Designing a minibinder against a PPM-type phosphatase domain

An exposed β-strand poses a double problem: a partner must satisfy its backbone hydrogen bonds while fitting side chains against the surface beside it. Here a 77-residue minibinder pairs with strands of a PPM-type phosphatase domain-containing protein from unclassified Candidatus Riflebacteria. All structures and binding outcomes are computed, and none comes from an assay.

Target: MTFQYLCFDKSSGIGKYANAGGCSPVLVCPESASTSEITLSGPVLGGFKNSKFSEIELKMQPGQALVLYTDGIIETKNPDGAEIGYERFNEWLLKHYSVDAAAYYHAVYNEYLIWLTGGDAQDDLTLIMMVYRGSDAPDNAQTAI

Starting binder: QYFSVVASYNGKEFLFDSPEEAEEYIEEYVDEDGYYLYYEEESEDDYYGYLAVKDDDSYSFIEIISKGNLLTVIYVN

Mutations are always in the binder, and each candidate is compared with its parent, the best design so far.

1. Binder Ile62 rests against target Ile128, and binder Leu71 pairs backbones with target Phe8. Does I62Y/L71V gain or lose affinity? Prediction: It loses a great deal. Tyr62 hydrogen-bonds to target Thr126 and Val71 touches target Lys10, while binder Asn69 loses its bonds to target Asp9 and Ser11. Either mutation could be responsible.

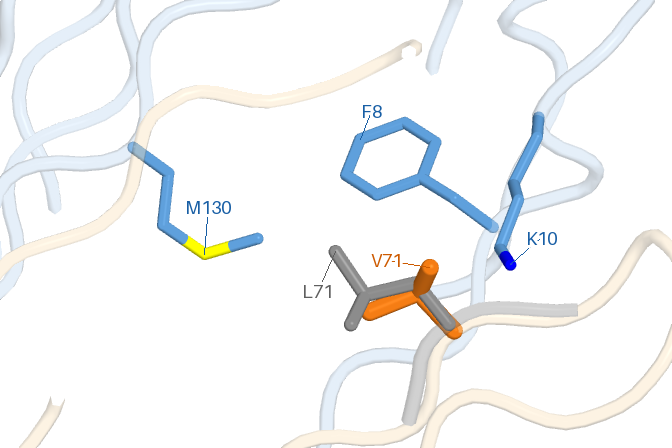
L71V near target Phe8, Lys10 and Met130, with the old side chain gray, the new orange and the target blue. Dashes in these pictures mark polar contacts in a single prediction; the description keeps to bonds found in a majority of the models.

2. Binder Ser8 hydrogen-bonds to target Tyr105; binder Glu41 has no lasting contact. How would you describe the impact of S8F/E41L? Prediction: Negligible, most likely. Phe8 lies against target Tyr105 and Tyr109, so aromatic packing may offset the lost hydrogen bond.

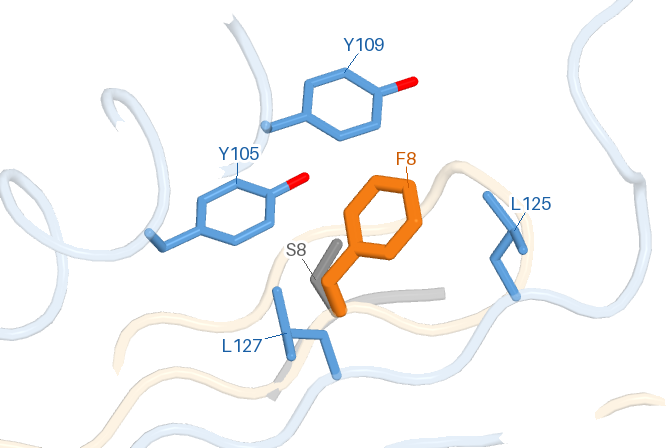
S8F near target Tyr105 and Tyr109.

3. Binder Leu71 pairs with target Phe8, and binder Ile74 touches target Tyr5. True or false: L71K/I74L changes binding very little. Prediction: False; binding deteriorates sharply. No reliable pose emerges. A charge near target Lys10 and Met130 may be unwelcome, but I74L could also contribute.

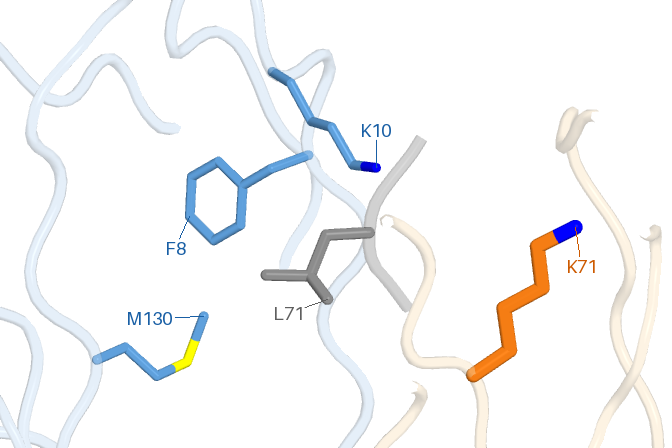
L71K overlaid on the parent's pose, near target Phe8, Lys10 and Met130.

4. Binder Ala7 grazes target Leu127 and Ile128, and binder Leu70 skims target Cys7 through Lys10. Would A7S/L70H compromise the binder's hold? Prediction: Unlikely; the hold probably stays the same. Both new residues remain peripheral, which may explain why polarity is tolerated.

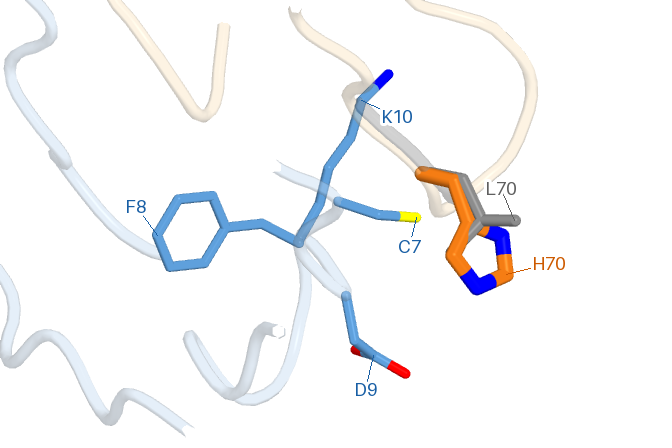
L70H beside target Cys7 through Lys10.

5. Binder Phe3 nestles among target Phe8, Lys10, Met130 and Tyr132; binder Tyr75 lies against target Thr70, Thr126 and Ile128. Can I order F3H/Y75N without worrying about losing binding? Prediction: No, binding likely drops steeply. The binder cannot be placed with confidence. Smaller, more polar residues probably sacrifice packing, though their separate effects are unknown.

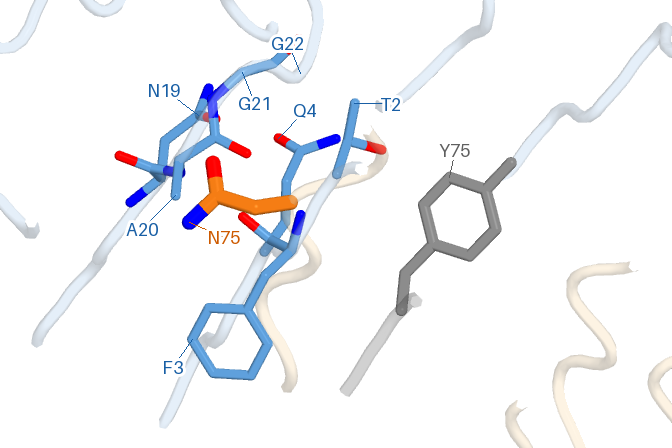
Y75N overlaid on the parent's pose, near target Thr2, Phe3 and Gln4.

6. Binder Ala7 brushes target Leu127 and Ile128, and binder Val76 touches target Met1. Does A7S/V76I gain or lose affinity? Prediction: It loses affinity. Ile76 also reaches target Phe3, while binder Ser8 loses its bond to target Tyr105. A7S is tolerated in candidate 4, so suspicion falls on V76I, although the contacts give no clear cause.

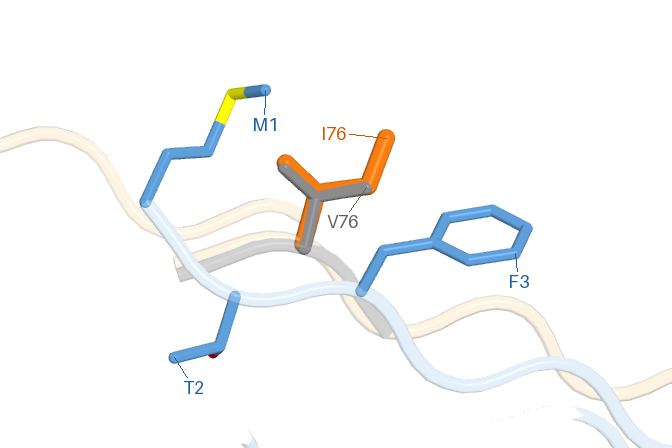
V76I beside target Met1, Thr2 and Phe3.

7. Binder Glu13 hydrogen-bonds to target His106, and binder Thr72 touches target Tyr5. What impact does E13W/T72I have? Prediction: Very little, most likely. Trp13 makes no lasting contact, while Ile72 adds target Cys7. The loss and gain may cancel, or both may be minor.

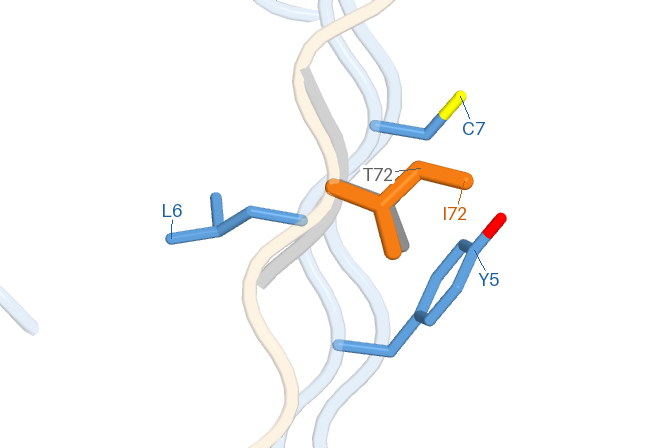
T72I beside target Tyr5, Leu6 and Cys7.

8. Binder Val6 meets target helix residues Ala101, Ala102 and Tyr105; binder Asn69, in a loop, hydrogen-bonds to target Asp9 and Ser11. True or false: V6M/N69Y changes binding very little. Prediction: False; binding deteriorates greatly. Met6 keeps the same neighbors, and Tyr69 trades those bonds for packing against target Ser11. Extra bulk at either position may be the trouble.

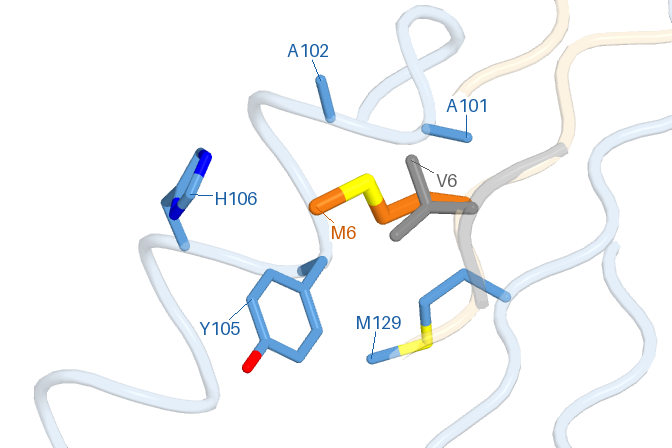
V6M near target Ala101, Ala102 and Tyr105.

9. Binder Ser4 bonds to the backbone of target Ala101 and touches target Arg133; binder Asn69 bonds to target Asp9 and Ser11. Can I order S4A/N69D without losing binding? Prediction: Yes, binding should hold steady. Ala4 and Asp69 keep only their backbone pairing, with target Val131 and Lys10 respectively, suggesting that the side-chain bonds are dispensable.

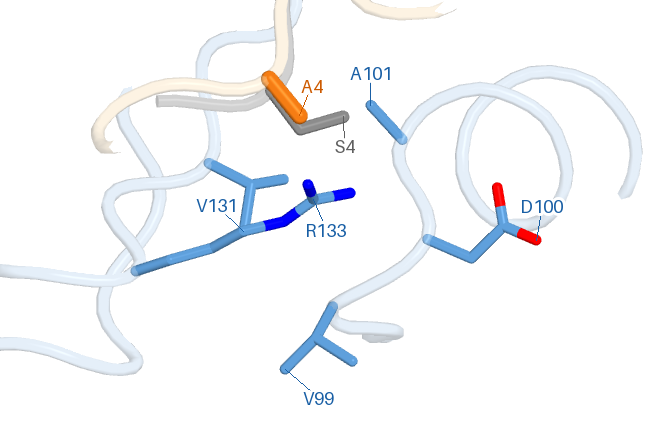
S4A near target Ala101, Val131 and Arg133.

10. Binder Ser8 bonds to target Tyr105, and binder Leu70 grazes target Cys7 through Lys10. Would S8T/L70Q compromise the hold? Prediction: Unlikely; it probably stays the same. Thr8 bonds to the backbone of target Leu127 instead, and Gln70 settles against target Cys7, apparently an even exchange.

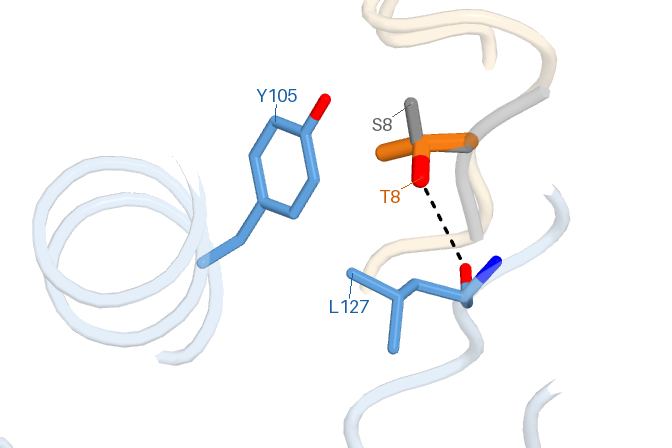
S8T near target Tyr105 and Leu127.

11. Binder Ser66 hydrogen-bonds to target Lys10, and binder Leu71 pairs with target Phe8. Does S66Y/L71W gain or lose affinity? Prediction: It loses heavily. Trp71 reaches target Met130, but Tyr66 loses contact and binder Asn69 releases target Asp9 and Ser11. The larger rings may distort the fit around target Lys10.

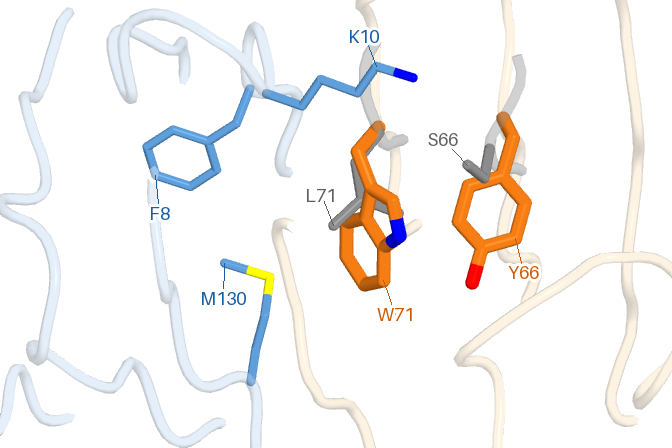
S66Y/L71W with target Phe8, Lys10 and Met130.

12. Binder Ser43 has no lasting contact, while binder Asn69 bonds to target Asp9 and Ser11. How would you describe the impact of S43E/N69H? Prediction: Negative, most likely. His69 keeps only backbone pairing with target Lys10. Aspartate sheds the same bonds harmlessly, so ring size is a likelier cause, though an indirect effect of binder Glu43 remains possible.

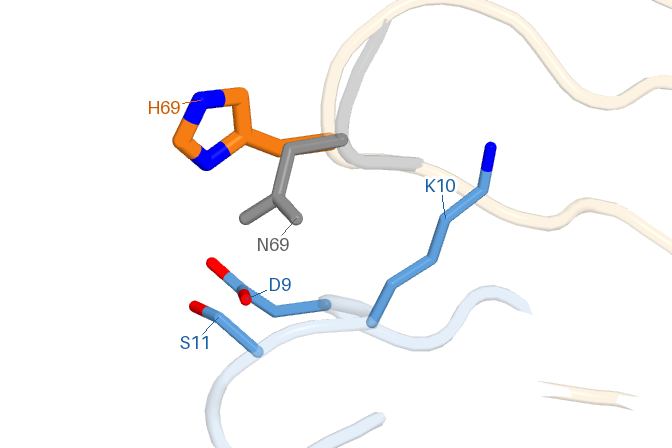
N69H beside target Asp9, Lys10 and Ser11.

13. Binder Gln1 brushes target Arg133, Gly134 and Ala137; binder Gly49 has no lasting contact. True or false: Q1P/G49A changes binding very little. Prediction: False; binding improves, and this candidate becomes the parent. Pro1 rests on target Arg133, and binder Asn77 gains a bond to target Asp124. Proline may order the terminus, or Ala49, still off the interface, may steady its strand.

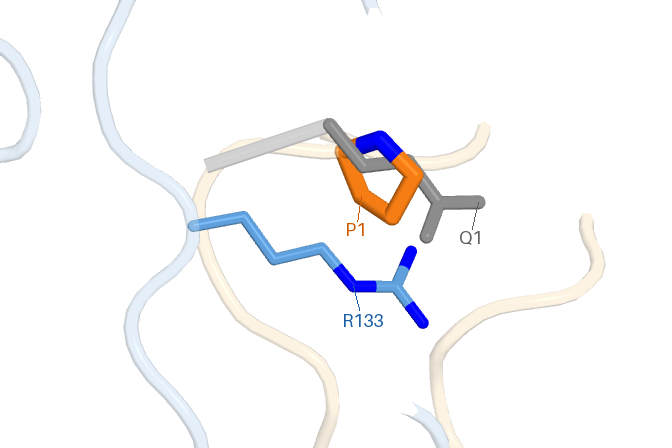
Q1P beside target Arg133.

14. Binder Ser8 bonds to target Tyr105, and binder Leu71 pairs with target Phe8. Would S8G/L71F compromise the hold? Prediction: Unlikely; it is probably unchanged. Gly8 retains only backbone pairing with target Leu127, while Phe71 meets target Lys10 and Met130. That packing may balance contacts lost at binder positions 1 to 3 and 8.

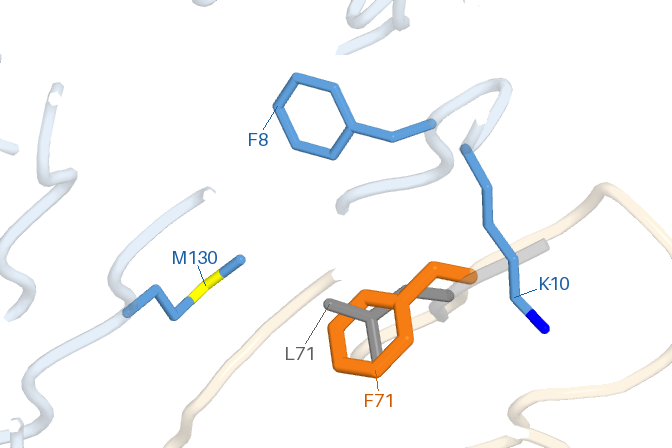
L71F near target Phe8, Lys10 and Met130.

15. Binder Ala7 skims target Leu127 and Ile128, and binder Val73 sits against target Leu6 and Ile128. Can I order A7Y/V73S without losing binding? Prediction: No, binding likely drops. Tyr7 reaches target Thr126 and Ile128, but Ser73 keeps only its backbone pairing. Serine probably suits this greasy patch poorly, although the tyrosine could also crowd it.

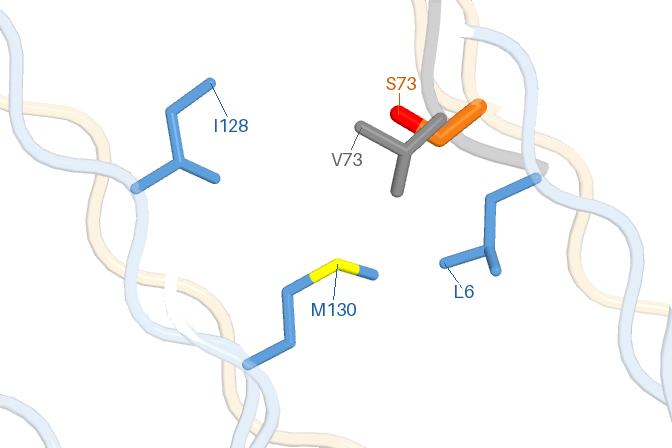
V73S near target Leu6, Ile128 and Met130.

16. Binder Leu70 grazes target Cys7 through Lys10, and binder Tyr75 hydrogen-bonds to target Thr126. Does L70K/Y75F gain or lose affinity? Prediction: Neither; affinity is conserved. Lys70 stays peripheral, and Phe75 still covers target Thr70, Thr126 and Ile128, suggesting that the ring matters more than the hydroxyl.

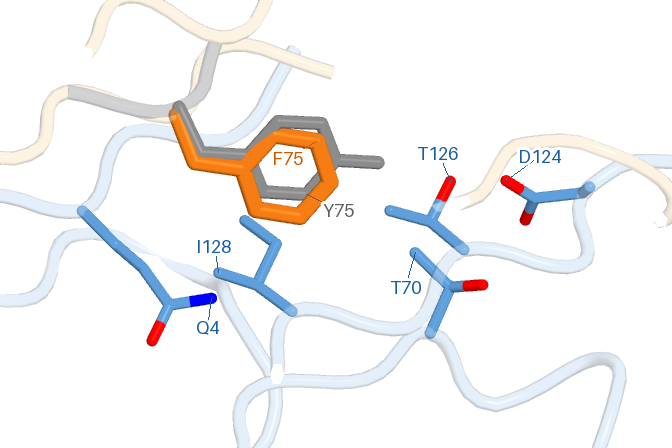
Y75F near target Thr70, Thr126 and Ile128.

17. Binder Ser4 bonds to target Ala101 and Arg133; binder Glu13 touches target Tyr105 and bonds to target His106. What is the impact of S4P/E13Y? Prediction: Positive, most likely, and both mutations are kept. Pro4 fits against target Ala101, Val131 and Arg133 with its backbone pairing intact, and Tyr13 lies against target Tyr105. A stiffer loop, aromatic packing or both may account for the gain.

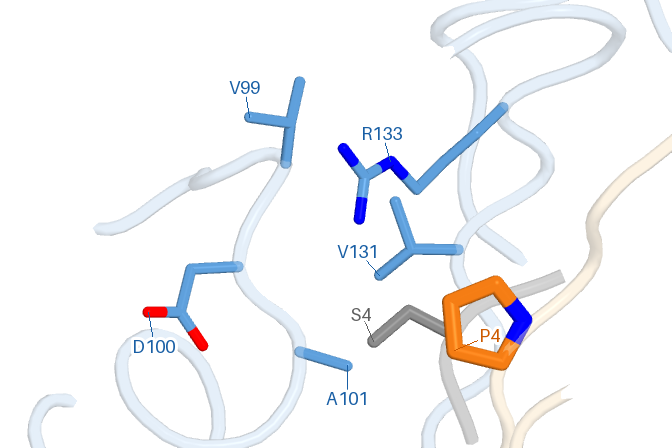
S4P near target Ala101, Val131 and Arg133.

The best design is Q1P/S4P/E13Y/G49A. Its interface is confidently modelled, and it is predicted to bind far better than the start.

Final binder: PYFPVVASYNGKYFLFDSPEEAEEYIEEYVDEDGYYLYYEEESEDDYYAYLAVKDDDSYSFIEIISKGNLLTVIYVN

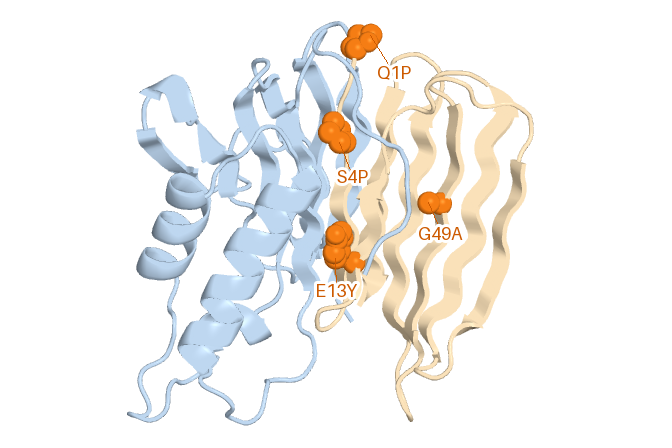
The final complex, with the target pale blue, the binder pale orange and the mutated side chains as orange spheres.

The predictions favor a binder that pairs backbones along two stretches: binder residues 2 to 10 with target Leu125 through Gly134, and binder residues 69 to 77 with target Thr2 through Lys10. On that frame they favor aromatic rings at binder positions 3 and 75, compact nonpolar residues at 6, 73 and 76, leucine or phenylalanine at 71, and asparagine or aspartate at 69. The gains come as pairs, Pro1 with Ala49 and Pro4 with Tyr13, so no single mutation earns the credit. Binder positions 8 and 70 accept varied side chains.

With the caution that every loss also involves paired mutations, the predictions disfavor rings at binder positions 62, 66 and 69, valine, lysine or tryptophan at 71, and smaller polar replacements at 3, 73 and 75.